Student: How can a minibinder grip a site that combines an acidic strand with a helix bearing both positive charge and hydrophobic side chains? The target is a bacterial thioesterase: MNINDTCEFDYIVEDKDLASLLPLKDGDAFPTVLATYRMIALMEIAASRLMIPLLKEGELSVGVNVNVIHSAPTLAGATIKVKATFIQMEGKLFAFDVEIIDKTGSAGKGTHTRAIINNEKLLAVAKKKGL

The starting binder is: QRYRERFGFSSKPMLLRFIDALKKVNKAAMKELAKKAKALLAKSADNARFSLELVEFEDGTKRAKITDPNTGESVEVWYQ

A model of the two together, with the target as the first chain:
Amino acid sequence: MNINDTCEFDYIVEDKDLASLLPLKDGDAFPTVLATYRMIALMEIAASRLMIPLLKEGELSVGVNVNVIHSAPTLAGATIKVKATFIQMEGKLFAFDVEIIDKTGSAGKGTHTRAIINNEKLLAVAKKKGL
Amino acid sequence: QRYRERFGFSSKPMLLRFIDALKKVNKAAMKELAKKAKALLAKSADNARFSLELVEFEDGTKRAKITDPNTGESVEVWYQ
Repeated sequence: MNINDTCEFDYIVEDKDLASLLPLKDGDAFPTVLATYRMIALMEIAASRLMIPLLKEGELSVGVNVNVIHSAPTLAGATIKVKATFIQMEGKLFAFDVEIIDKTGSAGKGTHTRAIINNEKLLAVAKKKGL
Repeated sequence: QRYRERFGFSSKPMLLRFIDALKKVNKAAMKELAKKAKALLAKSADNARFSLELVEFEDGTKRAKITDPNTGESVEVWYQ
């Protein structure tokens, strides 16, 4: 993978992406705008798509670090651009700049790192820990 | 359009490697795209950046398009 390789995609914010769905009990309250964790999920997807050609059979990428600012609200039905740019290797980790952009400009940005893992080995580690 | 995604590559080998990975989606279409891409890359500047755009339309038809942004020349394939 080369420095400044990019992936971007258009995404229409859906009701499932709204922070108003976060409550776990009565009294938890959040606004009816794109949740920060959903923004992060979309950023992870963009970064993961750049890694597809690097994955061997049985391998996946997983997120390691996320350091982002969610700087503007986005309503359901709005279209955003989700972008990842490969910046460098950090040891075995792939480091990305990530951003979301709506009609008014940048709505969130920061950095994200991903690792390549063997899926069966990862699941085996989790199963050894138990429920 | 059901989805649109775009990739930017700073190297010809990385673009071709990505097309090869897409053969899992449609082998015949991506073989054709790789052939057209090699012809486009042979004409392009050594340091050219290429875009690869993938679109799925409402009827399920898909398009993969490669553009040299320096010349505006492009190649494409349509597939299911």

Tutor: It pairs its first strand with the target's strand through backbone hydrogen bonds, and rests a helix against target Pro53. All structures and binding outcomes here are computed, not measured.

Student: Does changing binder Arg6 to Tyr improve on the start?

Tutor: No, predicted binding is on par. This strand position loses its salt bridge to target Glu8 but keeps their backbone hydrogen bond, suggesting the bridge is dispensable. Arg6 stays.

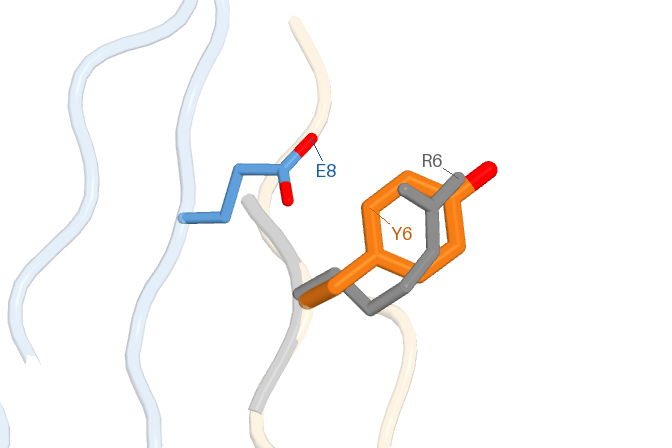
Arg6 to Tyr beside target Glu8, with the old side chain gray, the new one orange and the target blue. Each close-up shows one of several predicted models, with close polar atoms joined by dashes; the text follows the consensus of the predictions, so the two can differ.

Student: True or false: Glu5 to Asp with Met14 to Arg outperforms the start.

Tutor: False, it is predicted to underperform. Binder Asp5 still pairs with target Arg49 but leaves target Phe9. In the helix, Arg14 gives up target Pro53 and forms a salt bridge with target Asp5. A backbone bond to target Asp10 also disappears. Either replacement could be responsible.

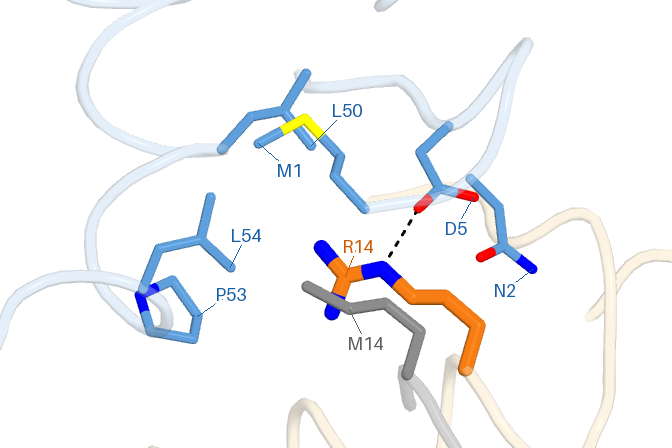
Met14 to Arg near target Met1, Asp5 and Pro53.

Student: Does binding rise after Ser10 to Met with Met14 to Leu?

Tutor: No, predicted binding falls sharply, with no reliable placement. Loop residue Ser10 normally hydrogen-bonds to target Ile3 and Asp5. Losing its small polar side chain may matter, though Leu14 could contribute.

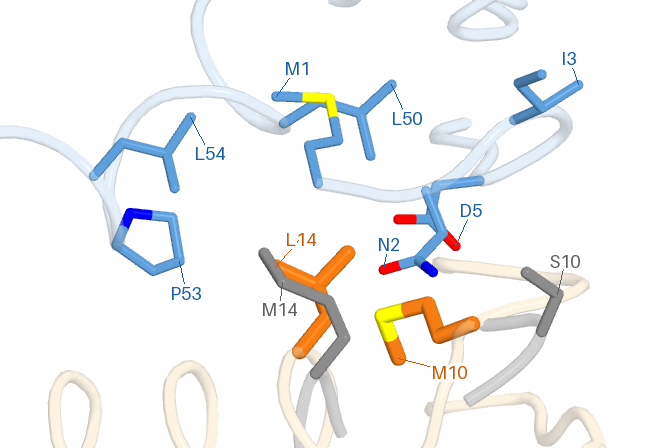
Ser10 to Met and Met14 to Leu near target Ile3, Asp5 and Pro53.

Student: Is Arg4 to Lys with Glu5 to Lys an improvement?

Tutor: No, it is a large predicted step backward, leaving the binding geometry uncertain. Lys5 plausibly repels target Arg49 where glutamate attracts it, but neither replacement is isolated.

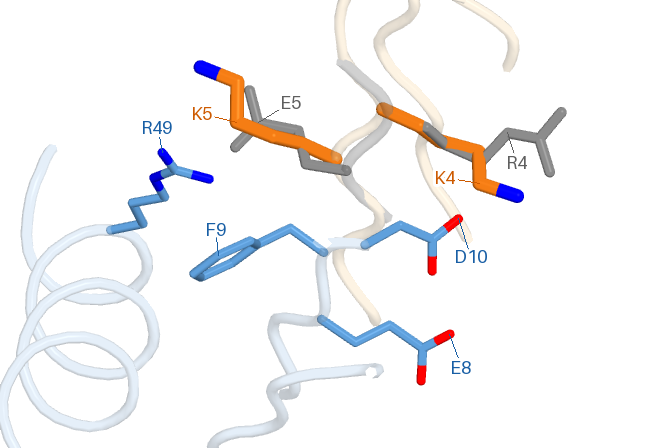
Arg4 to Lys and Glu5 to Lys, overlaid on the earlier pose near target Asp10 and Arg49.

Student: Would Phe7 to Ser outperform the start?

Tutor: No, it is predicted to do far worse, without a dependable pose. This strand residue's ring lies against target Cys7 and Arg49, and serine is probably too small and polar to substitute.

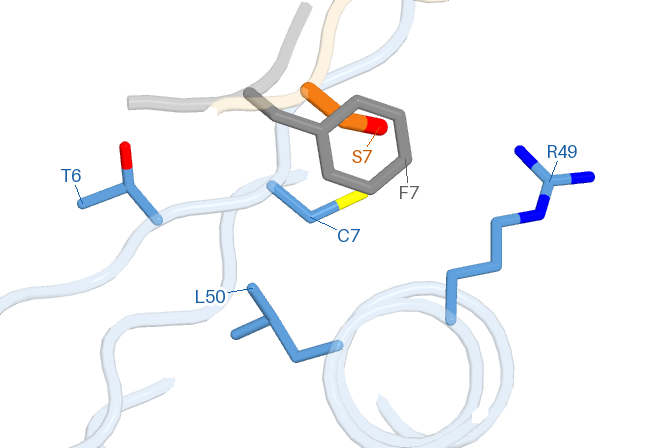
Phe7 to Ser beside target Cys7 and Arg49.

Student: Does binding rise with Arg4 to Val and Phe7 to Asn?

Tutor: No, it drops steeply in the prediction, and no convincing complex emerges. That fits a need for the ring, although valine's share is unknown.

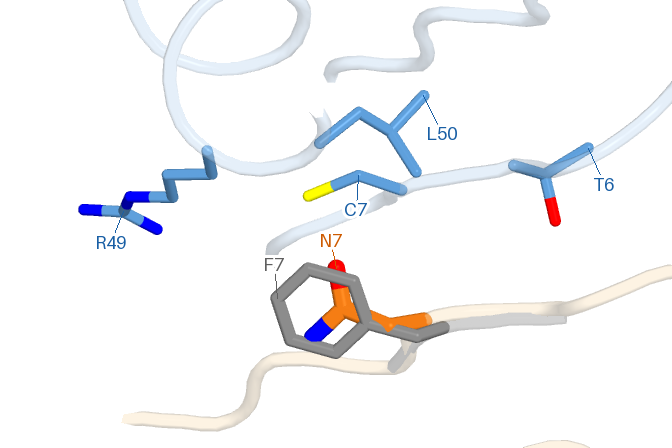
Phe7 to Asn, overlaid on the earlier pose near target Cys7 and Arg49.

Student: Is Glu5 to Phe with Arg6 to Tyr an improvement?

Tutor: No, predicted binding is far weaker. Phe5 touches target Phe9 and Arg49 but cannot form the salt bridge, while Tyr6 keeps its backbone bond. Since Tyr6 alone is neutral, losing glutamate is the likelier cause.

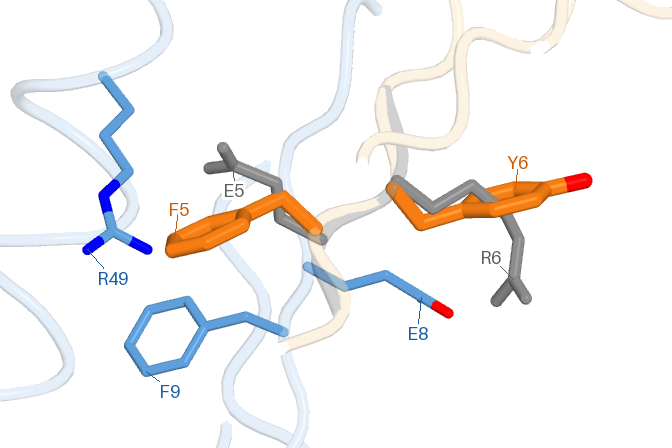
Glu5 to Phe and Arg6 to Tyr beside target Glu8, Phe9 and Arg49.

Student: True or false: Phe7 to Glu beats the start.

Tutor: False, it is predicted to fare far worse, with no trustworthy placement. Target Arg49 is nearby, but an opposite charge apparently cannot replace the ring's packing.

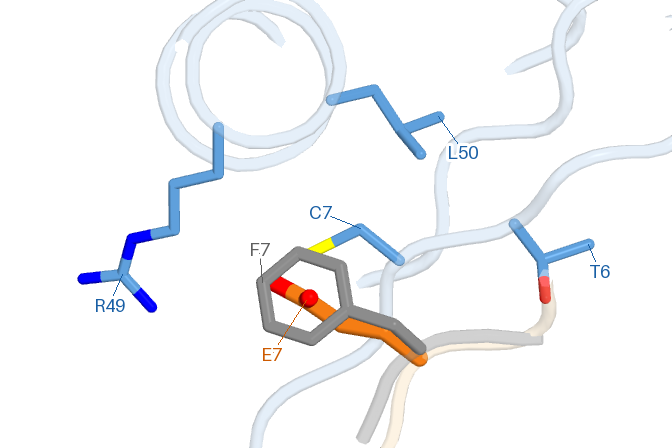
Phe7 to Glu, overlaid on the earlier pose near target Cys7 and Arg49.

Student: Does binding rise after Arg6 to Asn with Ser10 to Tyr?

Tutor: No, computed binding falls greatly, and the pose is unresolved. The candidate removes both the charge facing target Glu8 and the serine bonded to target Asp5. Tyrosine may crowd the loop, but the effects cannot be separated.

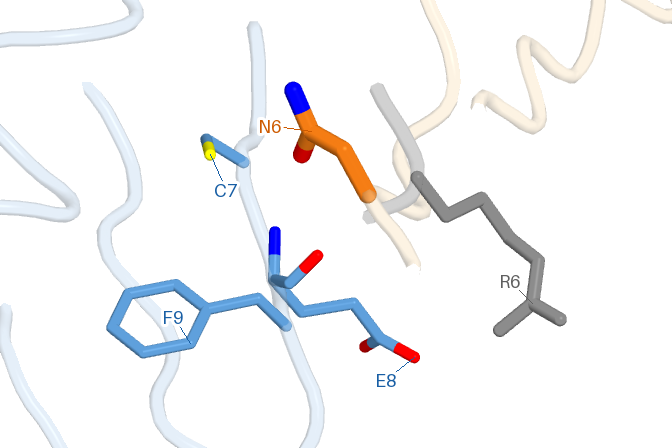
Arg6 to Asn, overlaid on the earlier pose near target Glu8.

Student: Is Arg6 to Ile with Phe7 to Thr an improvement?

Tutor: No, it is a major predicted setback, with no settled pose. Both new residues generally suit strands, yet that seemingly cannot offset losing the ring against target Cys7. Ile6 may also contribute.

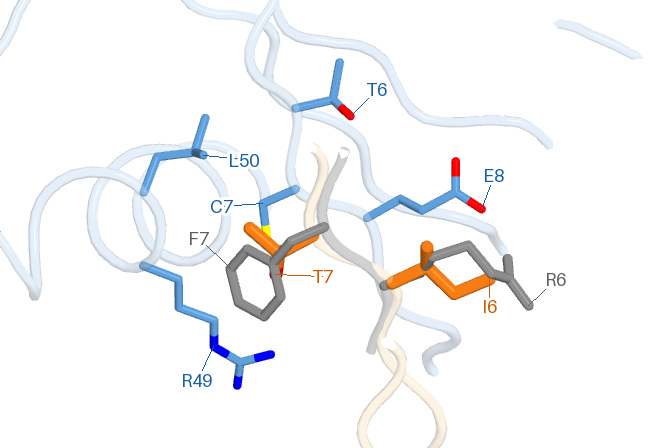
Arg6 to Ile and Phe7 to Thr, overlaid on the earlier pose near target Cys7, Glu8 and Arg49.

Student: Would Arg4 to Val with Glu5 to Arg outperform the start?

Tutor: No, it is expected to underperform. Val4 only grazes the target strand, losing the backbone bond to target Asp10. Arg5 puts positive charge beside target Arg49 in place of a salt bridge. Both could hurt.

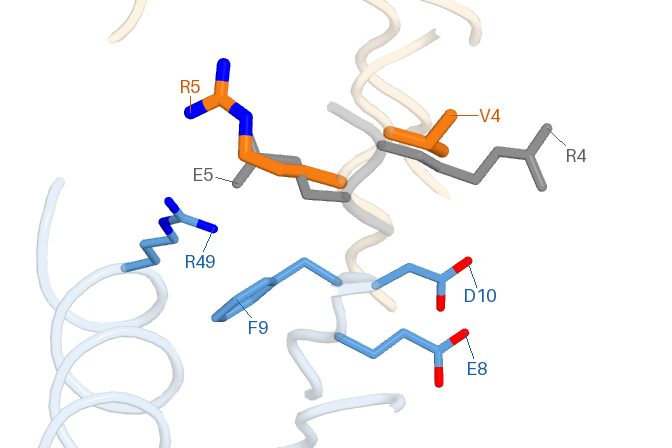
Arg4 to Val and Glu5 to Arg near target Asp10 and Arg49.

Student: Does binding rise after Gly8 to Thr with Ile66 to Val?

Tutor: Yes, predicted binding rises. Thr8 keeps the backbone pairing with target Thr6 and adds a side-chain hydrogen bond to it; threonine also suits strands better than glycine. Val66, in the third strand, makes no lasting target contact, but could act indirectly. Both carry forward in the best design so far.

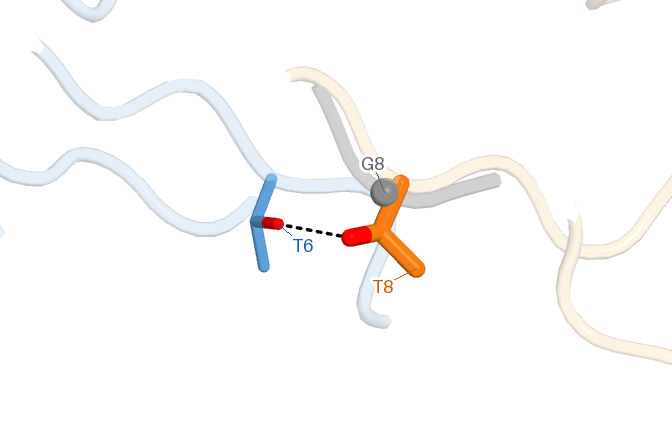
Gly8 to Thr beside target Thr6.

Student: Does changing binder Phe9 to Arg and binder Arg49 to Pro improve on that?

Tutor: No, it is a predicted step backward. Strand position 9 shifts from target Asp5 to Asn4, while the loop proline loses arginine's packing and hydrogen bond with that asparagine. Binder Ser10 also loses a bond to target Asp5. Either replacement may be responsible.

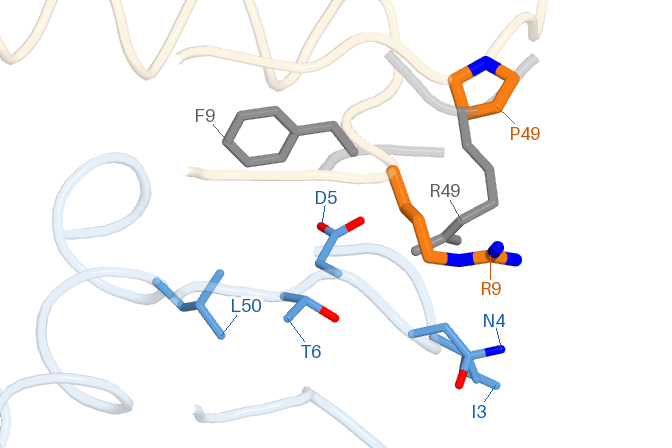
Binder Phe9 to Arg and Arg49 to Pro near target Asn4 and Asp5.

Student: True or false: binder Phe9 to Gln outperforms the best design so far.

Tutor: False, modelled binding is weaker. The ring rests on target Asp5, whereas glutamine scarcely reaches it. Despite new packing elsewhere, binder Thr8 and Ser10 lose hydrogen bonds, so the ring may steady its neighbours.

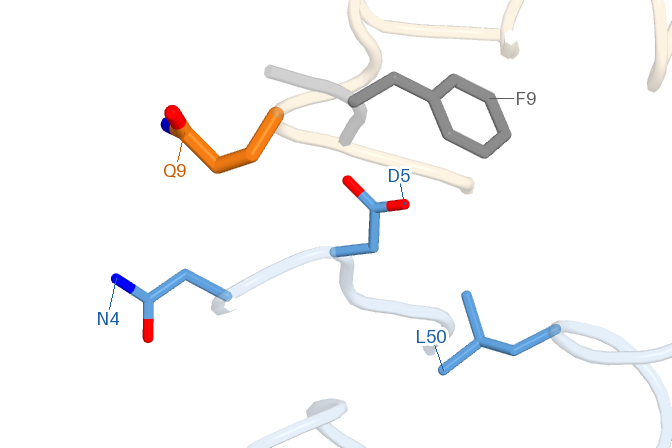
Binder Phe9 to Gln near target Asn4, Asp5 and Leu50.

Student: Does binding rise after Phe7 to Pro with binder Arg49 to Glu?

Tutor: No, it is predicted to fall. Pro7 touches target Cys7 but no longer target Arg49, and Glu49 loses hold of target Asn4. Both losses may count. The contacts do not explain why this candidate keeps a pose when other Phe7 replacements do not.

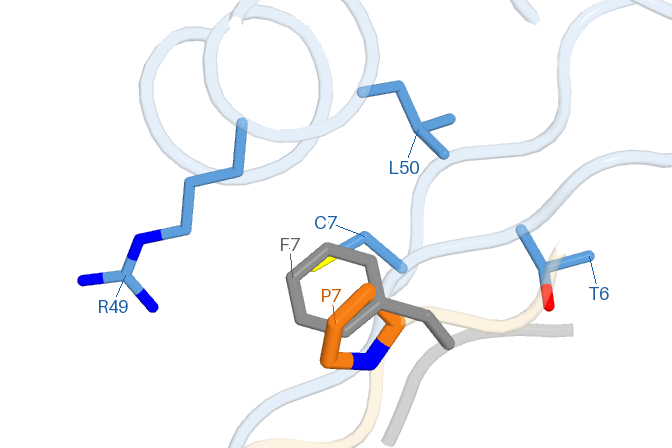
Phe7 to Pro beside target Cys7 and Arg49.

Student: Is Met14 to Phe with Gly72 to Lys an improvement?

Tutor: Yes, a predicted improvement, and both are kept. Phe14 meets target Met1, Pro53 and Leu54 just as methionine does, perhaps fitting this hydrophobic patch more snugly. Lys72, in the fourth strand, has no persistent target contact, but neither can be credited alone.

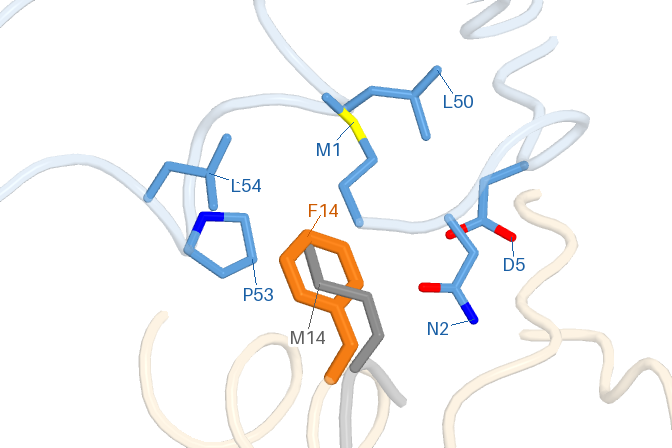
Met14 to Phe near target Met1, Pro53 and Leu54.

Student: Would Phe18 to Met outperform the best design so far?

Tutor: Yes, it is predicted to, and it is kept. This helix position retains contact with target Pro53 and now reaches Ile52 beside it, perhaps because a flexible side chain follows the surface better. The gain comes despite binder Arg4 approaching the like-charged target Lys81.

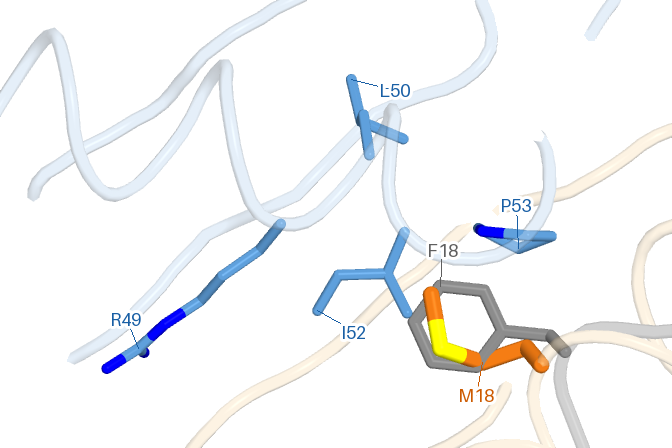
Phe18 to Met beside target Ile52 and Pro53.

Student: Which candidate is best overall?

Tutor: The one combining Gly8 to Thr, Met14 to Phe, Phe18 to Met, Ile66 to Val and Gly72 to Lys. Its interface is confidently modelled, and it is predicted to bind far better than the start: QRYRERFTFSSKPFLLRMIDALKKVNKAAMKELAKKAKALLAKSADNARFSLELVEFEDGTKRAKVTDPNTKESVEVWYQ

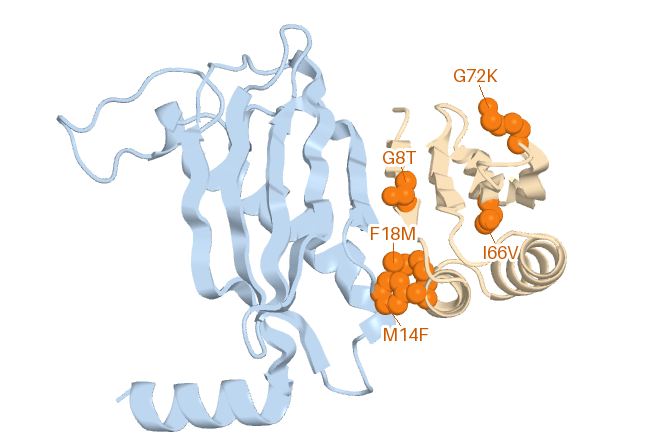
The final complex, with the target pale blue, the binder pale orange and side chains that differ from the start as orange spheres.

Student: What does this target want from a binder?

Tutor: The predictions favor a strand whose backbone pairs with target Thr6, Glu8 and Asp10. Along it, they favor binder Glu5 for a salt bridge to target Arg49, aromatic rings at 7 and 9 for packing, and hydrogen-bonding Thr8, while position 6 tolerates tyrosine. In the binder's loops, they favor small, polar Ser10, and Arg49 against target Asn4. Its helix does best with hydrophobic Phe14 and Met18 around target Pro53.

They disfavor polar replacements for either strand ring, loss of the negative charge at 5, and bulk at 10. The evidence is most direct at binder positions 6, 7, 9 and 18; the other preferences rest on paired replacements.